User: What is the target, and where does the nanobody sit on it?
Target sequence: MKKIEINSTITINDSSNNSLLETLEDQGIIAESQCRNGDCGSCRCTLVSGEVSYSTFPLAFLAPNEILPCVCKAETSLVIKDLNYQLLNDRKTKNDSK
Starting nanobody: QVQLVETGGGLVQTGGSLRLSCKASGRGLDLYAFGWFRQAPGKERDFVAKINHDGDSTTYADSVKGRFTISRDNASNMVYLLMNNLKPEDTAVYYCAAFDMRVRPSPDHPPRAYWGQGTQVTVSS

Folding the sequences together gives this model.
């Protein structure tokens, strides 16, 4: 079972063969995404440790240590940072002015 | 190391067709995914089409679906983009790109994509 540490605040278990983005979403961590095909870079984050693999040509990588969760999978336990996300319940709380 | 050279660009009338070619040189190219991208003056580089290493999985930008076809020939290490029904908005420099699908990126081994020099496509009204 692989462990994913996010932004030094949350650790989740990854026991799936899904994309990193889908794994996060399944755990209630709603990361920013638009294209989900590696095209736009909205899901990008920084890989601090661990290995990933890509399911397709990642179109929008900018820095050497950035990854695109929407088109990659965790191959080991990971430490990632700079992920833009909301927790499912926190999204409703932060939008109290809605 | 992978080197990519695009050819086949040129001037064409609206409604016309062109076929772009990308010659890839290197080792293990059958395990690479390839893509075509384009950049119009004053715009960011846009995705056009990509083809996975197995040759069966292709993806197209919405703006080119039904008009463009990506293909590859592993025997000759060629990647093609057949462009039909060309429009003025297709005018751009077109780039071939390659990505080694075997890599497992990590902080110590960042991913690497390879890019060609580009070929100009101009579609006149």
């Amino acid at each position: 079972m692989k462990k994913i540490e996010i932004n030094s605040t949350i650790t989740i278990n990854d026991s799936s063969n899904n994309s990193l983005l889908e794994t996060l979403e399944d755990q209630g961590i709603i990361a920013e995404s638009q294209c989900r095909n590696g095209d736009c870079g909205s899901c990008r984050c920084t890989l601090v440790s661990g290995e990933v693999s890509y399911s397709t040509f990642p179109l929008a990588f900018l820095a050497p240590n950035e990854i695109l969760p929407c088109v990659c999978k965790a191959e080991t336990s990971l430490v990632i940072k700079d992920l833009n996300y909301q927790l499912l319940n926190d999204r409703k709380t932060k939008n109290d002015s809605k | 190391q992978v080197q990519l050279v695009e050819t086949g660009g040129g001037l064409v009338q609206t409604g016309g067709s062109l076929r772009l070619s990308c010659k890839a040189s290197g080792r293990g190219l059958d395990l690479y995914a390839f893509g075509w991208f384009r950049q119009a003056p004053g715009k960011e580089r846009d995705f056009v089409a990509k083809i996975n290493h197995d040759g069966d999985s292709t993806t197209y930008a919405d703006s080119v679906k039904g008009r463009f076809t990506i293909s590859r020939d592993n025997a000759s290490n060629m990647v093609y983009l057949l462009m039909n029904n060309l429009k003025p908005e297709d005018t751009a420099v077109y780039y071939c790109a390659a990505f080694d699908m075997r890599v497992r990126p990590s902080p110590d081994h960042p991913p690497r994509a390879y890019w060609g020099q580009g070929t100009q496509v101009t579609v006149s009204s």

Advisor: The target is the phthalate 4,5-dioxygenase oxygenase reductase subunit, possibly just one domain of it. The site covers its strand residues from L47 to Y54, the following loop with T56, F57, P58 and L59, and nearby P64 and E75. The nanobody meets it with all three CDRs and framework residues F37 and F47. Numbering is sequential along each chain, with no antibody scheme. Every structure and binding outcome here is a computer prediction, not a measurement.

User: With that nanobody as the template, what do A33D and N52L do together?

Advisor: Predicted binding is reduced. In the template, A33 in CDR1 rests against the target's F57, and N52 in CDR2 hydrogen-bonds to the backbone of target S55. The mutant has no reliable pose. A charge beside an aromatic ring or the loss of a polar side chain could each be responsible.

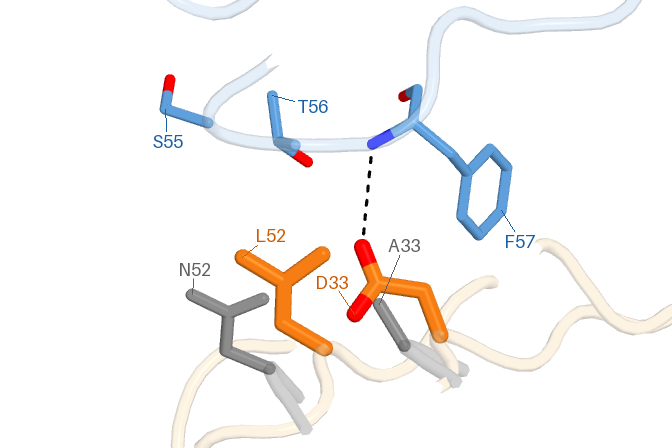
A33D and N52L near target S55, T56 and F57, with old side chains in gray, new ones in orange and target residues in blue. The close-ups each come from a single predicted structure, whose polar contacts are dashed; only those that persist from model to model count as bonds in the text.

User: What about G35L with F99W?

Advisor: This mutant is predicted to bind worse. G35 in CDR1 only grazes the target's F57, while F99 in CDR3 lies against its Y54, F57 and P58. Both substitutions add bulk around the same ring, so crowding is plausible, but no dependable pose emerges to confirm it.

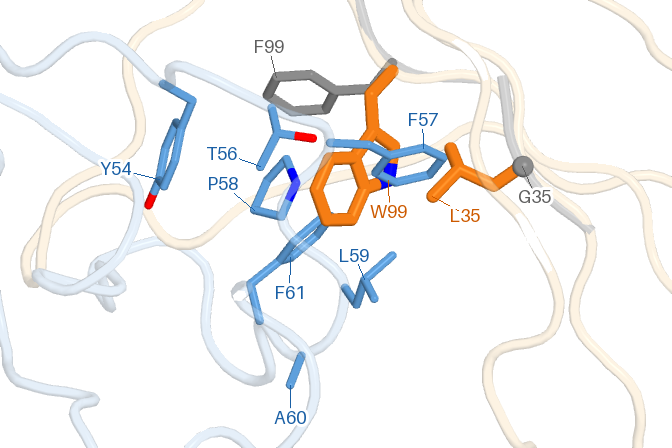
G35L and F99W laid onto the template's pose, near target Y54, F57 and P58.

User: And M101S with P111W?

Advisor: The modelled interaction gets weaker. In CDR3, M101 contacts the target's S55 and T56, whereas P111 has no steady partner. The mutant's placement is uncertain. Serine may give up useful packing, or removing proline may loosen the loop.

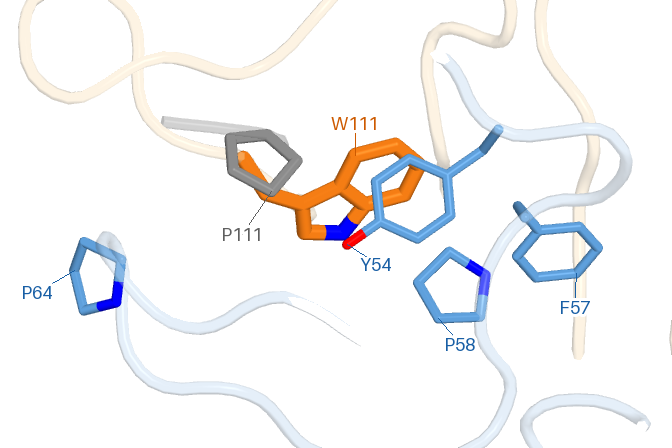
P111W near target Y54, F57, P58 and P64.

User: How does M101L fare alone?

Advisor: Predicted binding is improved, and this mutant becomes the template. Leucine keeps the contact with target T56 and drops the one with S55, so the contacts alone don't explain the gain. A branched, less flexible hydrophobic side chain may sit more easily against the threonine.

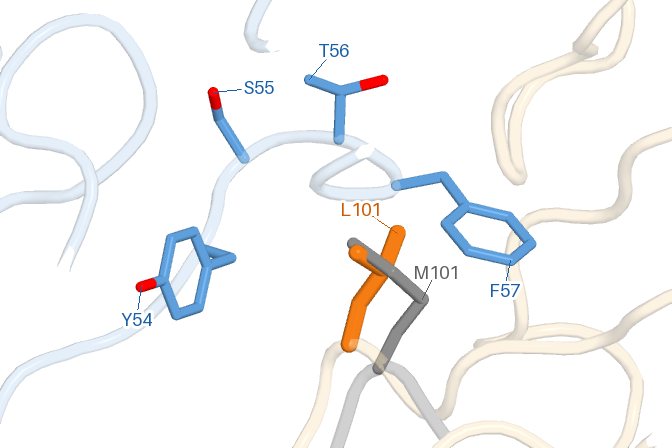
M101L near target Y54, S55, T56 and F57.

User: What happens with K50F?

Advisor: The modelled interaction gets much weaker. K50 in CDR2 hydrogen-bonds to the target's T56 and to the backbone of its N37 and F57, and also touches its L59. A phenylalanine side chain cannot donate those bonds, which probably explains why the mutant finds no settled pose.

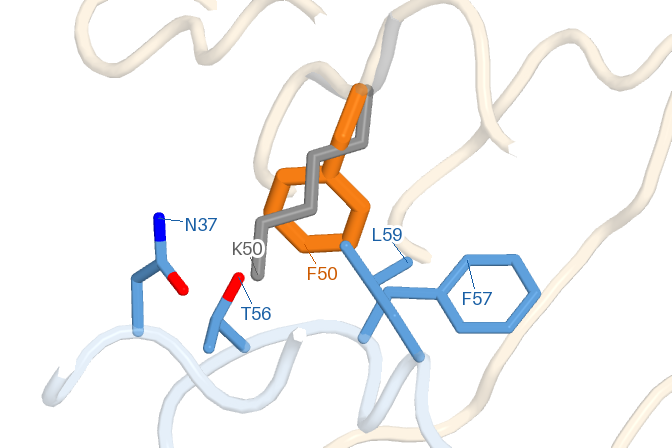
K50F laid onto the template's pose, near target N37, T56, F57 and L59.

User: What does R104D do?

Advisor: It is predicted to bind worse. R104 in CDR3 lies against the target's E51 and forms a salt bridge with its E75. Aspartate keeps only the E51 contact, placing like charges together, a likely penalty. The pose also shifts. The nanobody's L101 gains a backbone hydrogen bond with target Y54 and its R102 pairs with E51, but K50 loses target N37 and L59, and N52 loses T56.

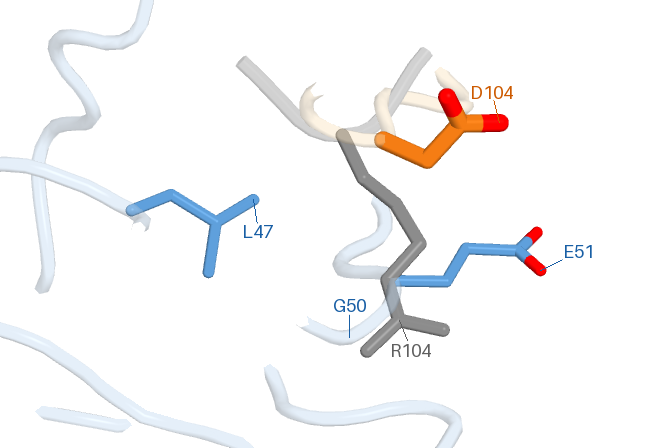
R104D near target L47, G50 and E51, with the template laid onto the new pose.

User: How about N52G, P105V and A113L together?

Advisor: Predicted binding is essentially unchanged, so the template stays. Glycine gives up N52's contacts with target S55 and T56. In CDR3, P105 has a backbone hydrogen bond with target V52, whereas valine, in a shifted pose, bonds to G50 and lies against L47, V48 and S49. Leucine at 113, also in CDR3, keeps alanine's contact with target F57. Gains and losses may cancel.

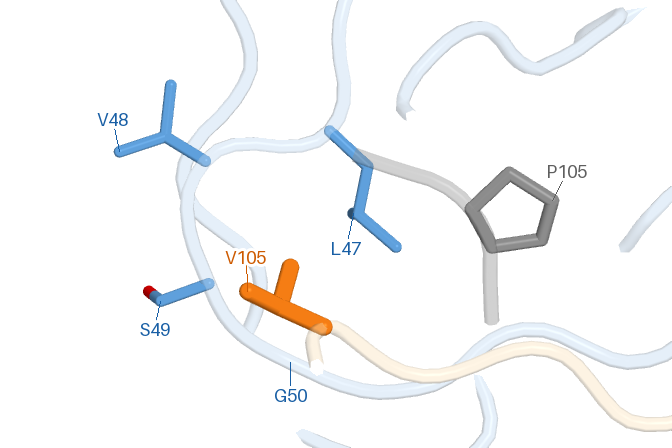
P105V near target L47, V48, S49 and G50, with the template laid onto the new pose.

User: And N52P by itself?

Advisor: This one is predicted to bind much worse. Proline loses the hydrogen bond to target S55 and the contact with T56. Glycine loses them too without an overall penalty, albeit alongside other substitutions, so proline's rigid backbone may be doing additional harm to CDR2.

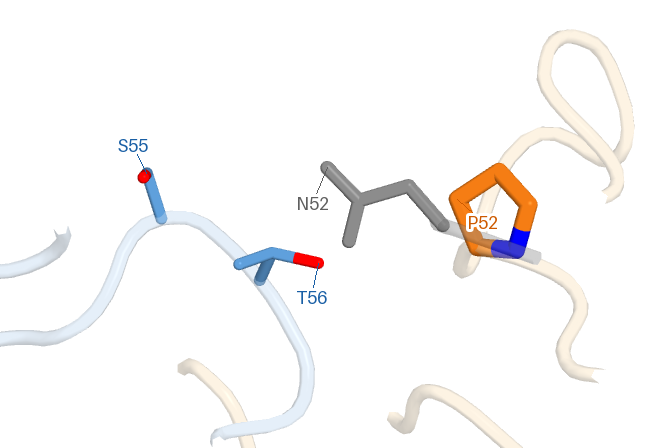
N52P near target S55 and T56.

User: What comes of A33L with R104N?

Advisor: Predicted binding is sharply reduced, and the mutant cannot be placed with confidence. Leucine may crowd the target's F57 where alanine fits, while neutral asparagine cannot reproduce arginine's salt bridge with target E75. Their effects can't be separated here.

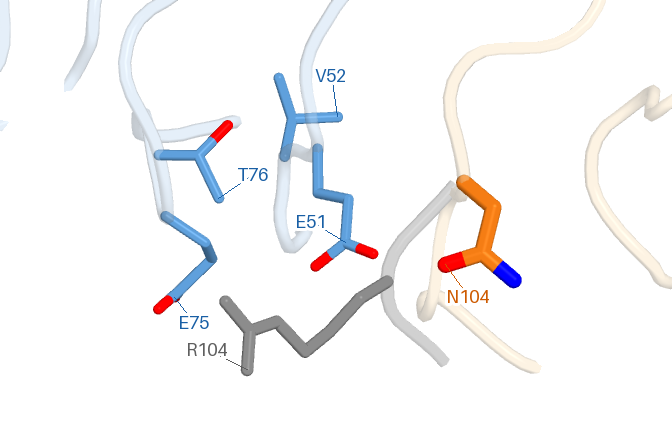
R104N laid onto the template's pose, near target E51, V52 and E75.

User: What about A33S?

Advisor: The modelled interaction stays about the same, and the template is kept. Serine contacts target F57 as alanine does, and the nanobody's N52 gains a hydrogen bond to target T56 without clear benefit. Position 33 seems to tolerate a small side chain even when it is polar.

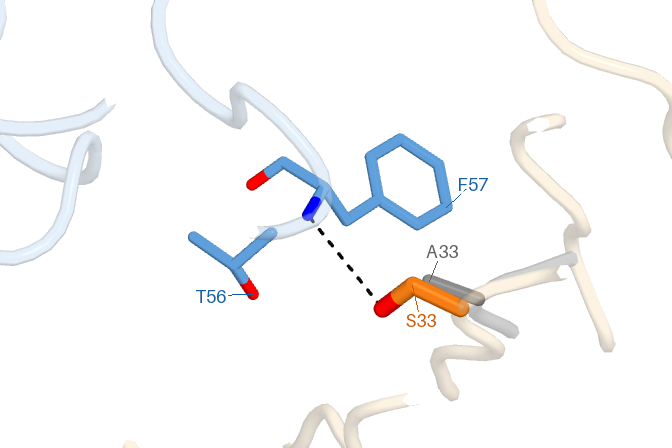
A33S near target T56 and F57.

User: How does F99Q fare?

Advisor: It is predicted to bind far worse, with no trustworthy pose. Phenylalanine offers a flat, nonpolar face to the target's Y54, F57 and P58, which flexible, polar glutamine probably cannot replace. The tryptophan-containing mutant also loses ground, so aromatic character alone may not suffice.

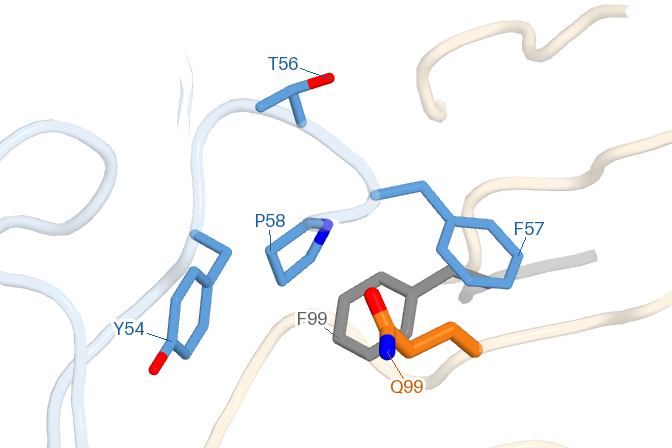
F99Q near target Y54, T56, F57 and P58.

User: What do D100N and H109Y do?

Advisor: The modelled interaction gets stronger, and both CDR3 substitutions enter the template. Neither original residue has a steady target contact, nor does N100, but Y109 reaches the target's P64 and N65. Aromatic rings often pack well against proline, though removing a negative charge could also help.

The pose shifts too. The nanobody's K50 trades target N37 and L59 for packing against F57, N52 loses T56, and L101 gains packing and a backbone hydrogen bond with Y54. That bond also appears with R104D, so it is no guarantee of improvement.

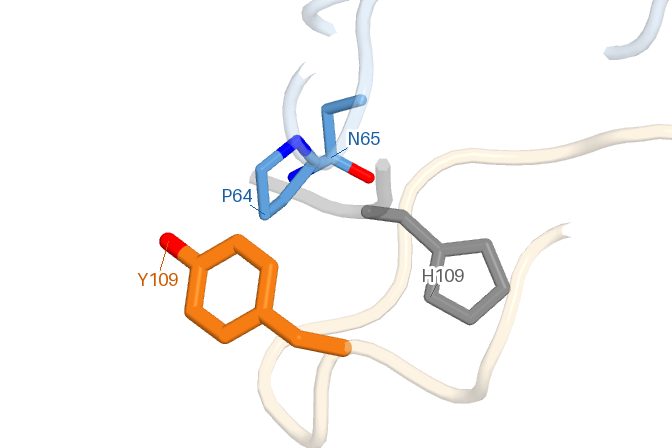
H109Y near target P64 and N65, with the previous template laid onto the new pose.

User: And P105A, R112Q and A113I together?

Advisor: Predicted binding is improved, and all three CDR3 substitutions are carried forward. In the shifted template, P105 lies against target L47, V48 and S49. Alanine keeps L47 and S49 and adds a backbone hydrogen bond with G50, perhaps using the amide hydrogen that proline lacks. Where R112 only skims the target, glutamine packs against its L62 and hydrogen-bonds to the backbone of A63 and E66. Isoleucine turns A113's now marginal contact with target F57 into proper packing. Any of these could contribute.

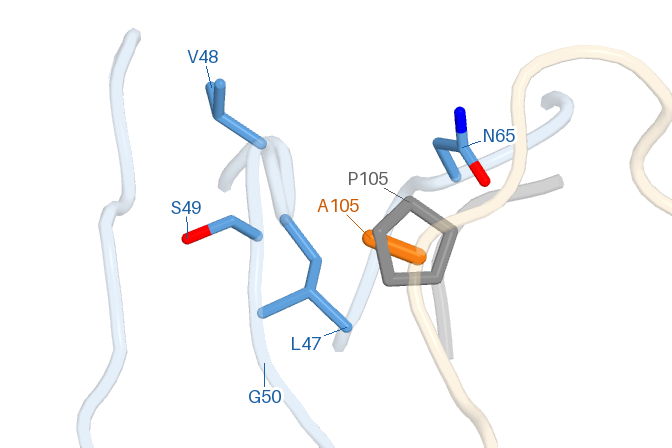
P105A near target L47, V48, S49, G50 and N65.

User: What happens with G35M?

Advisor: The mutant is predicted to bind worse. Methionine packs against target F57, which glycine hardly reaches, but the nanobody's A33 and A97 lose that ring and its F37 loses target L59. A new salt bridge from R102 to target E75 does not make up for it. As with leucine here, the side chain probably takes space that F57 needs.

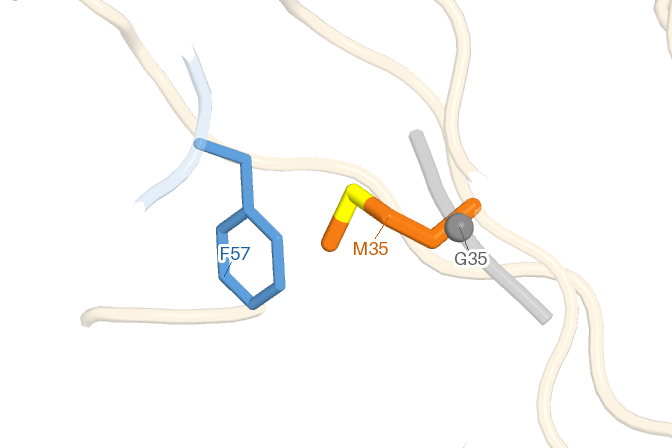
G35M near target F57.

User: How about F34V, A98D and R104N?

Advisor: Predicted binding is greatly reduced. Positions 34 in CDR1 and 98 in CDR3 only brush target F57, before and after. R104 forms a salt bridge with target E51 in this template, and asparagine loses it. That may matter, but shrinking F34 or adding a charge at 98 could also disturb the nanobody's own fold.

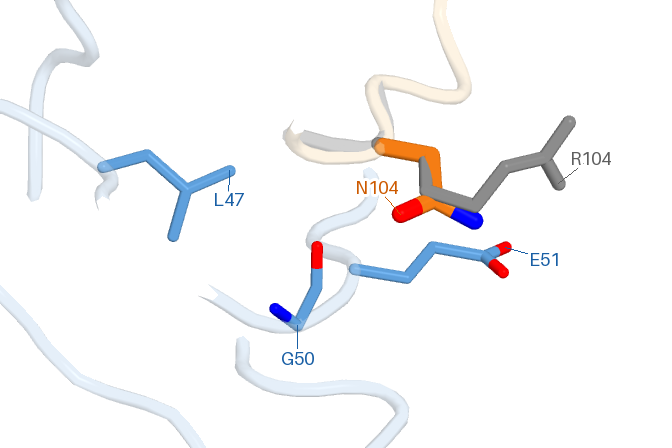
R104N near target L47, G50 and E51.

User: What do A97G and R102Q do?

Advisor: Predicted binding shows no real change, so the template stands. Glycine gives up most of A97's contact with target F57. Glutamine keeps R102's contact with target S53 but loses E75 and the salt bridge to E51. These CDR3 contacts appear dispensable, perhaps because R104 is still available to pair with E51.

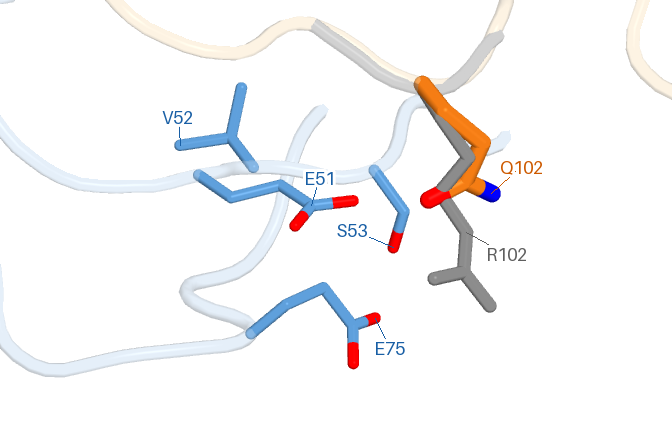
R102Q near target E51, V52, S53 and E75.

User: Which design comes out best overall?

Advisor: The template carrying D100N, M101L, P105A, H109Y, R112Q and A113I, all in CDR3. It is predicted to bind far better than the starting nanobody, with a confidently modelled interface.
Final sequence: QVQLVETGGGLVQTGGSLRLSCKASGRGLDLYAFGWFRQAPGKERDFVAKINHDGDSTTYADSVKGRFTISRDNASNMVYLLMNNLKPEDTAVYYCAAFNLRVRASPDYPPQIYWGQGTQVTVSS

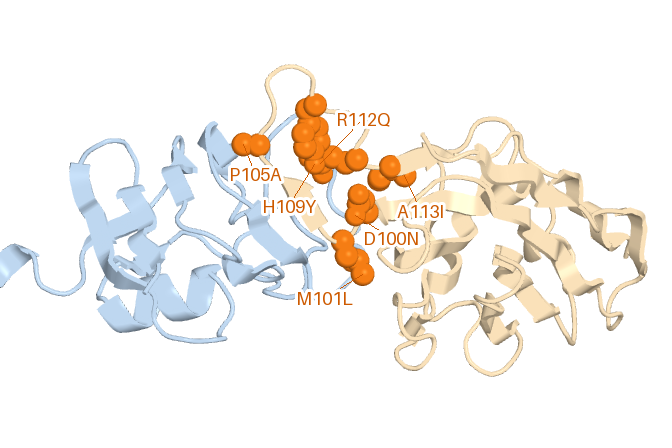
The final complex, with the target in pale blue, the nanobody in pale orange and the side chains that differ from the start as orange spheres.

User: So what does this target want from a binder?

Advisor: The predictions favor a close-fitting pocket for the target's F57, with the nanobody's F37, F99 and I113 supplying hydrophobic walls, a small residue at 33 and glycine at 35. Beside it, they favor K50 as a hydrogen-bond donor to the target's loop and leucine at 101 against its Y54 and T56.

Along the target's strand, the best design pairs the backbone of L101, V103 and A105 with Y54, V52 and G50, and keeps positive R104 near the acidic E51 and E75. Its Y109 and Q112 add a ring and polar bonds along the target's L62 to E66, although these and the substitutions at 105 and 113 are supported only in combination.

The predictions disfavor bulk at 35, proline at 52, phenylalanine at 50, glutamine at 99 and a negative charge at 104. Large or charged residues at 33 are also suspect, though they appear only alongside other substitutions.